A nanobody against a HisA/HisF family protein

The target was a HisA/HisF family protein from Methanobacterium.

Target sequence: MIIPVLDLKKGEAVSGKSGMRETYKPLKTVFHDSSDPVAITQALKDEGYKRIYIADLDAINGSGSNLQIAGEINNILPVMLDSGVNSFKGIEKILDTVNKVIIATETIKSLDDLDVIFSQSLKQDLIMSVDVKNGHILGKYIKANFNEVLKKIQKIKPLEVILLDISRVGTVKGFDHALIDSFNVIDSELILGGGITAEDVKELNVLGIENFLVGTALHKGIINHY

Starting nanobody, numbered sequentially rather than by an antibody scheme: EVQLVESGGGLVQAGDSLRLSCTASGRSVSSYLMAWFRQAPGKEREFVSVINLSLDLTDYADSVRGRFSISADSAKNTVYLQMNSLKPEDTAVYYCAVVEGYGGRKPRLAKYVSHWGQGTQVTVSS

Predicted starting complex, target first:
Amino acid sequence: MIIPVLDLKKGEAVSGKSGMRETYKPLKTVFHDSSDPVAITQALKDEGYKRIYIADLDAINGSGSNLQIAGEINNILPVMLDSGVNSFKGIEKILDTVNKVIIATETIKSLDDLDVIFSQSLKQDLIMSVDVKNGHILGKYIKANFNEVLKKIQKIKPLEVILLDISRVGTVKGFDHALIDSFNVIDSELILGGGITAEDVKELNVLGIENFLVGTALHKGIINHY
Amino acid sequence: EVQLVESGGGLVQAGDSLRLSCTASGRSVSSYLMAWFRQAPGKEREFVSVINLSLDLTDYADSVRGRFSISADSAKNTVYLQMNSLKPEDTAVYYCAVVEGYGGRKPRLAKYVSHWGQGTQVTVSS
Repeated sequence: MIIPVLDLKKGEAVSGKSGMRETYKPLKTVFHDSSDPVAITQALKDEGYKRIYIADLDAINGSGSNLQIAGEINNILPVMLDSGVNSFKGIEKILDTVNKVIIATETIKSLDDLDVIFSQSLKQDLIMSVDVKNGHILGKYIKANFNEVLKKIQKIKPLEVILLDISRVGTVKGFDHALIDSFNVIDSELILGGGITAEDVKELNVLGIENFLVGTALHKGIINHY
Repeated sequence: EVQLVESGGGLVQAGDSLRLSCTASGRSVSSYLMAWFRQAPGKEREFVSVINLSLDLTDYADSVRGRFSISADSAKNTVYLQMNSLKPEDTAVYYCAVVEGYGGRKPRLAKYVSHWGQGTQVTVSS
């Protein structure tokens, strides 16, 4: 399944390059003649997409919120939202508005906080994201290796895990298949993101990877609905 | 090209321990995902345990968790399954496997097995 990606900043869909988020511009997409995220989502639904990934860049950076717009999008397609939340109280507020909340290694305060968050929430309401930059776990507050994160995943048993290569977000450089080898022991549905190509989708489907976050390649019309 | 030879099966009593071995040839066990499966009489082949040796990470079916332990010796190109507190329900042919895919959920992991061993019989009497 191809899961469309929209990044939101100041109420509009935006695009940027390889983790350089301060250079974002209004999104140009083959699906709609503007950067209006609600209109783009409606066009994506009309094309047969079933889910949507939203990054609230203002919330992640602490400069604002696009939660109301994410809620309008959620009325069209089920939203999985990354807004940088790292506590149960923050998650509870968001679940009134969107379908699923993403808990990312980039913004969680400790690996042990994952135990608390997942014990206090329904597993179907949460997605864990493992954010990777230049081959290493990305975290504002945590310094963890793959082994430590994977052991936490094996303990918590989330239903879905995003493996997101931040170094390749906003590109079409392809996914780093070596990253997947570390995740072949977990019992979660793996969702891959960062630089996804049509070749990746074809090759990784053969290996049992069924779900992909696709931004740049989708909006450029390079990857179609599967 | 890749051959897997299991050994160490046999007849034991409930509560006993048994250690299975799987020796690989043609490929290093440290380069792949290695797994154990079992097939009881009249049942489908089911997942037992998996190891990623390079990361020293393991996983188990719920039915064996806490009783079975998977390990490997890369110098001997061998994977082990230590089976403790054996029950009659553990009676099966045990298969070593090389997995060359992700598989997602463990029930689907057998679909991505590229090489199977011949199997070794384990029989647990009450």

All structures and binding effects were predicted from computer models rather than measured.

The first step made the change G103→N in the binder's CDR3. Set against the starting design, which served as the initial template, its predicted affinity came out far behind. The glycine had only grazed target L207, yet with asparagine the binder could not be placed reliably. Glycine fits tight spaces and unusual backbone angles, and either property may have mattered here.

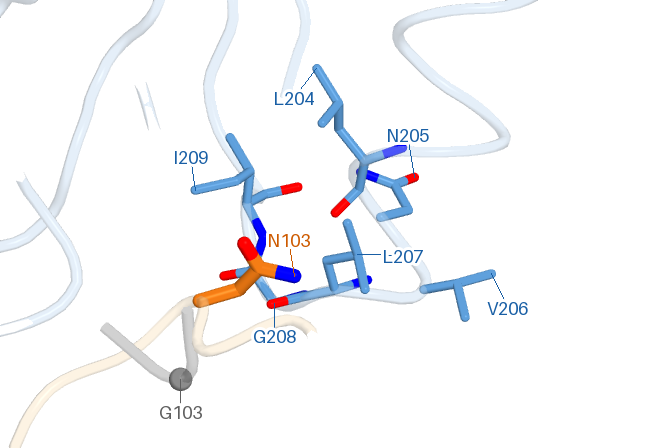
G103→N laid onto the template's pose near target V206, L207 and G208, with the old side chain gray, the new one orange and target residues blue. Here and below, any dashes link polar atoms that lie close in one sampled model; a bond that most other predictions lack is treated as absent in the text.

With G101→W, also in CDR3, predicted binding weakened sharply. This glycine likewise lay just within reach of target L207, and the variant had no dependable binding mode. The bulky indole probably could not be accommodated without disturbing the loop.

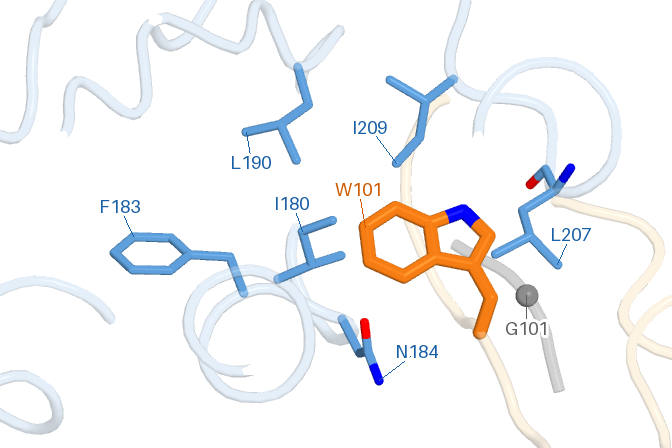
G101→W with target F183, N184, L190 and L207.

In modelled binding, the Y102→H variant fell far short of the template. The CDR3 tyrosine had rested against target F183, N184, I186, L190 and I209, hydrogen-bonded to the backbone of S188, and paired its own backbone with that of L207. Histidine gave no convincing complex, perhaps because its smaller, more polar ring was a poor match for this largely hydrophobic patch.

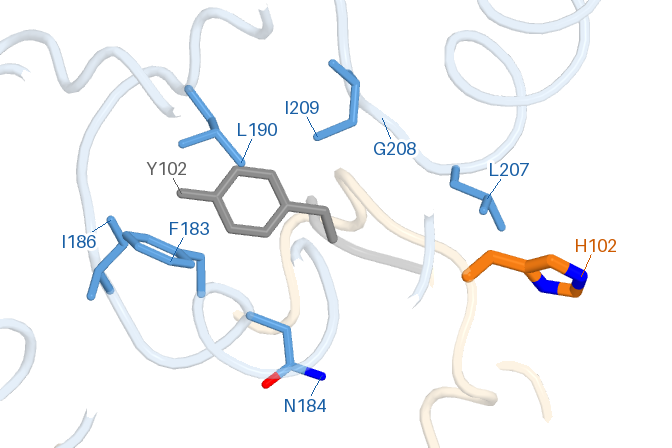
Y102→H laid onto the template's pose among target F183, N184, I186, L190 and I209.

The K106→Y variant was predicted to bind far better, and it became the template. The CDR3 lysine had lain against target D187 and hydrogen-bonded to it through the binder's backbone. Tyrosine kept those contacts, extended the packing to target V185 and I186, and hydrogen-bonded to the backbone of both. A broad ring tipped with a hydroxyl seemed well suited to a loop offering both nonpolar surface and exposed peptide groups. Elsewhere, binder D59 settled against target Q154 and binder D62 formed a salt bridge with target K157, while binder R108 lost its bridge to target E210.

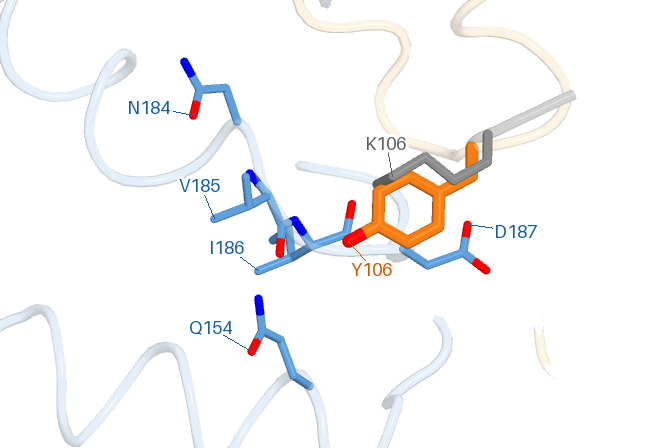
K106→Y beside target V185, I186 and D187.

The computed affinity of the K111→E variant came out about even with the new template. Neither residue at this CDR3 position touched the target steadily. Binder R108 regained its salt bridge to target E210, but binder L55 lost its contacts with target N147 and S182, and binder L57 parted from target K151. These shifts may have cancelled out or simply mattered little.

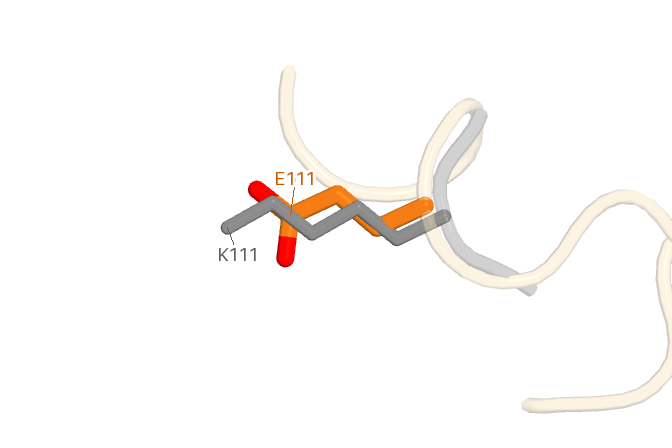
K111→E, with no target residue near enough to be drawn.

With G103→D, modelled binding became much weaker. In this template the glycine brushed target L207 and G208, whereas aspartate left the binder without a well-defined position. Since neutral asparagine had also fared badly, the loss of glycine was a likelier cause than the added charge.

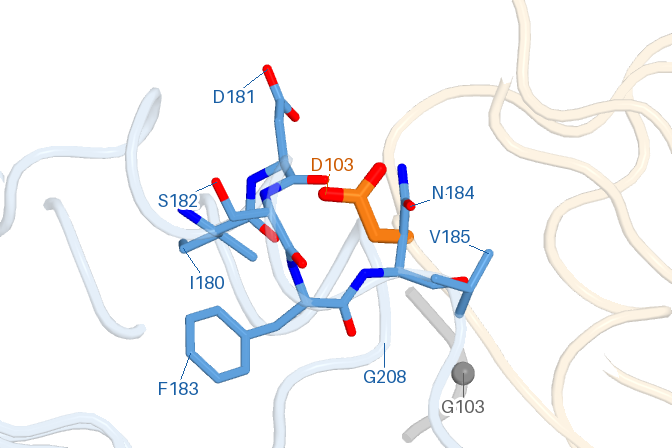
G103→D laid onto the template's pose, with target D181, F183, N184 and G208.

The R105→K variant underperformed the template by a wide margin in predicted binding. The CDR3 arginine had stretched along target D187, S188 and E189 and formed a salt bridge with D187. Lysine preserved the positive charge but yielded no reliable complex. Charge alone was apparently not enough, and the contacts did not explain so large a loss.

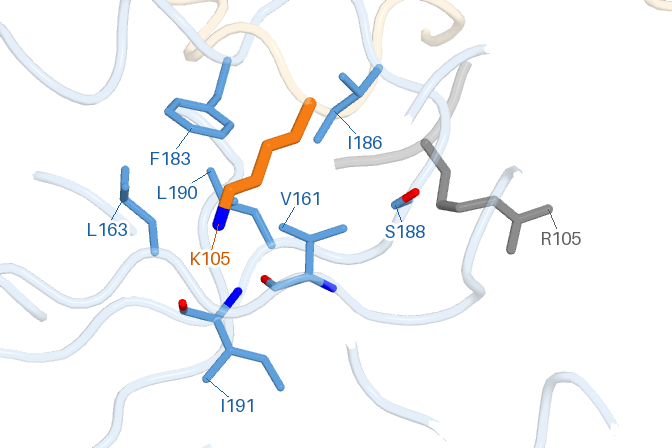
R105→K laid onto the template's pose, with target I186, S188 and L190.

The E100→S variant was expected to bind far worse. The glutamate had made only glancing contact with target L207, too little to account for the lack of a settled binding mode with serine. It may instead have helped CDR3 hold its shape.

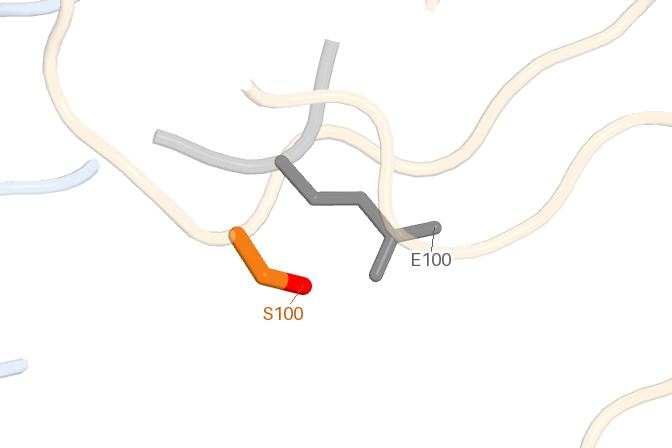
E100→S, with no target residue close enough to appear.

Set against the template, the predicted affinity of the D59→T variant came out far behind. This CDR2 aspartate had leaned on target Q154 since the arrival of binder Y106, and with threonine no trustworthy arrangement emerged. Either the lost charge or the branching close to the backbone could have been responsible.

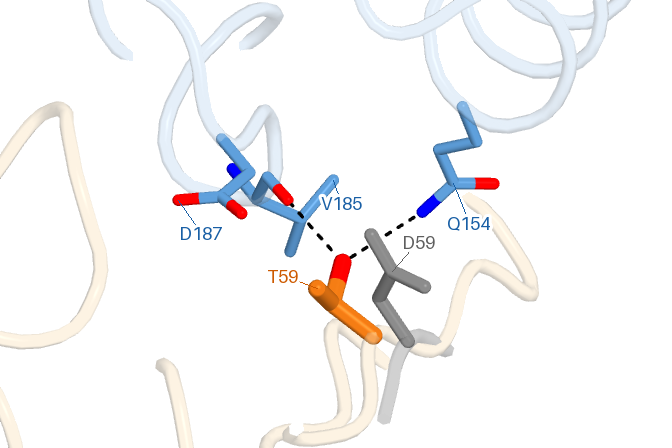
D59→T with target Q154, V185 and D187.

With Y102→R, computed binding dropped steeply. In this template the tyrosine sat somewhat differently, touching target I180, N184, L207 and I209 and hydrogen-bonding to D181, while keeping its backbone bond to L207. The arginine variant could not be positioned with confidence. A flexible, charged side chain was presumably a poor substitute for an aromatic ring among these leucine and isoleucine residues.

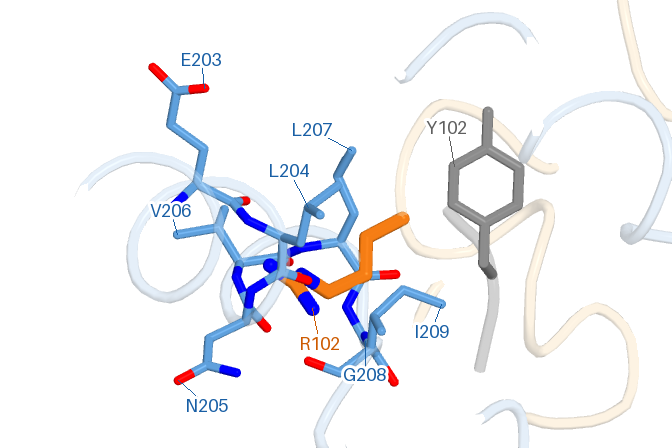
Y102→R laid onto the template's pose near target L207, G208 and I209.

The Y102→H change, now made alongside binder Y106, again left predicted binding far below that of the template. The tyrosine's contacts around target N184, L207 and I209 gave way to an uncertain placement. The added grip at binder position 106 evidently could not make up for losing the tyrosine at 102.

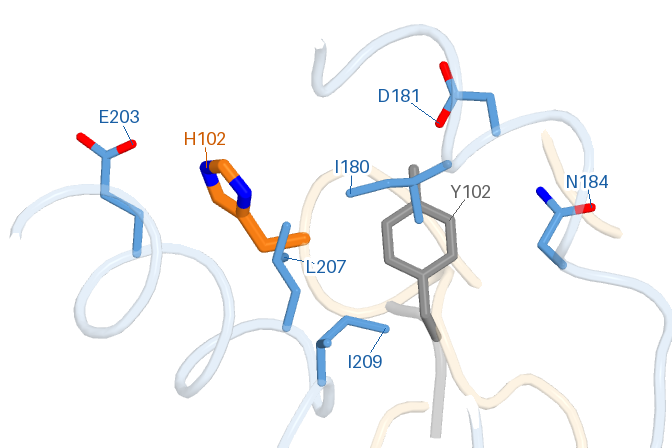
Y102→H laid onto the template's pose among target I180, D181, N184, L207 and I209.

The Y106→N variant bound far worse, according to the prediction, and had no clear footing on the target. Asparagine can form hydrogen bonds, but it probably lacked the reach and flat surface with which tyrosine had covered target V185, I186 and D187.

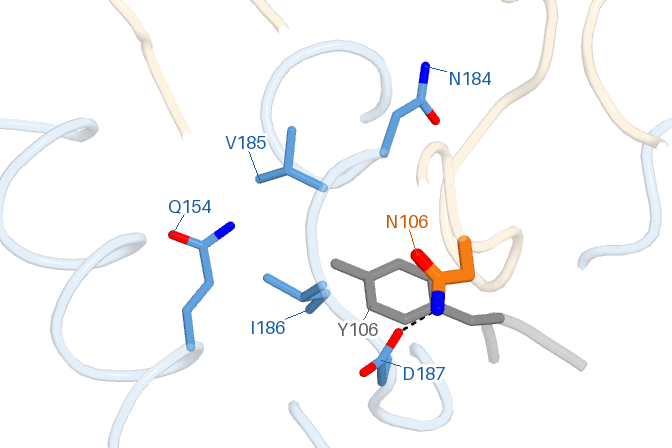
Y106→N beside target V185, I186 and D187.

The modelled affinity of the R105→P variant came out ahead, and the change joined Y106 in the template. Proline stayed against target S188 and E189 but gave up the packing and salt bridge with D187, so a positive charge here proved dispensable. Its ring may have steadied the loop next to binder Y106 in a way that flexible lysine could not. Binder R108 recovered its bridge to target E210, while binder L55 lost target N147 and S182, and binder L57 lost target K151. The same shifts had accompanied K111→E without benefit, so they were unlikely to explain the gain alone.

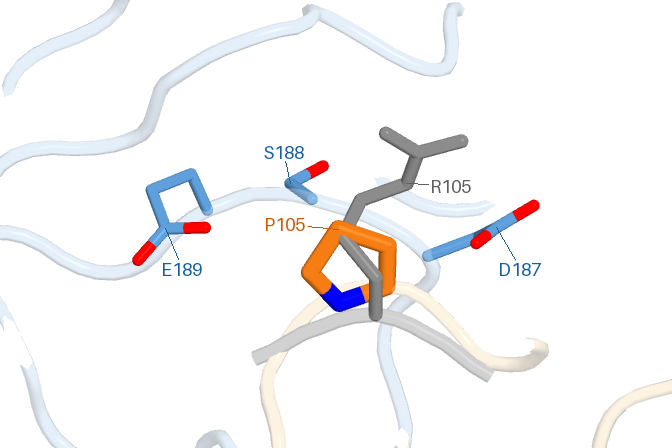
R105→P against target D187, S188 and E189.

With S28→T in CDR1, predicted binding improved, and this change too was carried forward. Neither serine nor threonine made lasting contact with the target, although binder N52 gained a hydrogen bond to the backbone of target D181. The effect was presumably indirect, and the contacts did not reveal how it arose.

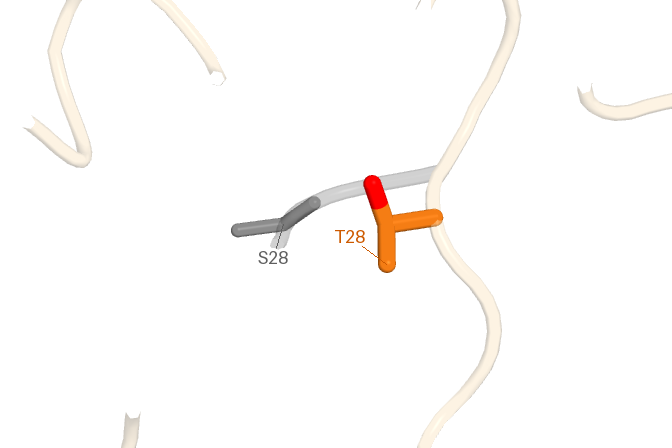
S28→T with the earlier binder laid onto the new pose and no target residue near enough to be drawn.

The S114→D variant roughly paralleled the template in computed binding and was not kept. This CDR3 position had no persistent target contact before or after. The backbone hydrogen bond with target L207 passed from binder Y102 to G103, Y102 traded packing on target I209 for G208, and binder P105 reached target D187, apparently with little net effect.

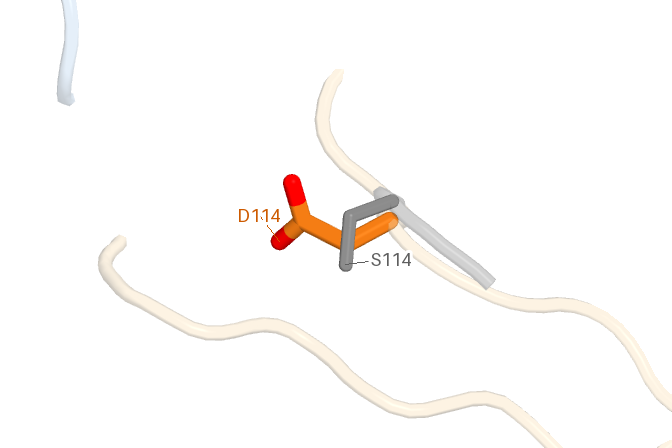
S114→D, with no target residue within drawing distance.

The best design overall combined S28→T, R105→P and K106→Y. It was predicted to bind far better than the starting nanobody, and its interface was modelled with confidence.

Final sequence: EVQLVESGGGLVQAGDSLRLSCTASGRTVSSYLMAWFRQAPGKEREFVSVINLSLDLTDYADSVRGRFSISADSAKNTVYLQMNSLKPEDTAVYYCAVVEGYGGPYPRLAKYVSHWGQGTQVTVSS

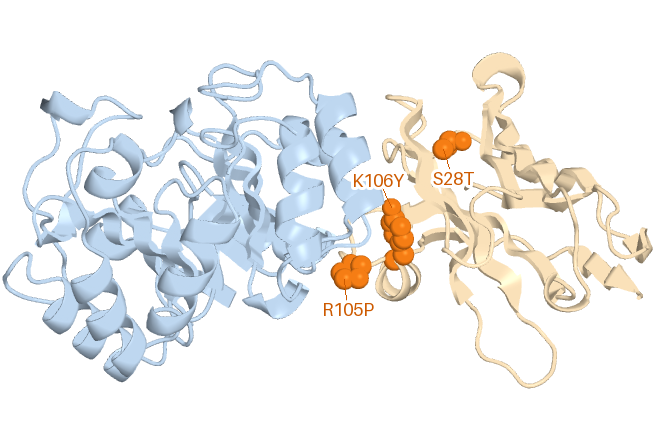
The whole final complex, with the target pale blue, the binder pale orange and the side chains that differ from the start as orange spheres.

The predictions favored a binder whose CDR3 engaged the target's N184–L190 and L207–E210 stretches through aromatic packing and hydrogen bonds to the backbone. Tyrosine was preferred at binder position 102, against target N184, L190 and I209, and at 106, along target V185, I186 and D187. Proline was the best residue tried at binder position 105, and threonine at 28 helped without steady contact. Around this core, binder R108 paired with target E189 and E210, binder D62 with target K157, and binder N52 with target D181 and N184. Binder L33 rested on target N184, binder L57 on target L150 and V185, and binder Y112 on target L207 and G208, though none of these surrounding residues was varied.

The predictions argued against histidine or arginine at binder position 102, a short polar side chain at 106, and lysine at 105. They also favored keeping the binder's glycines at 101 and 103 and its acidic residues at 59 and 100, where even light contact with the target did not mean that a residue could be freely replaced.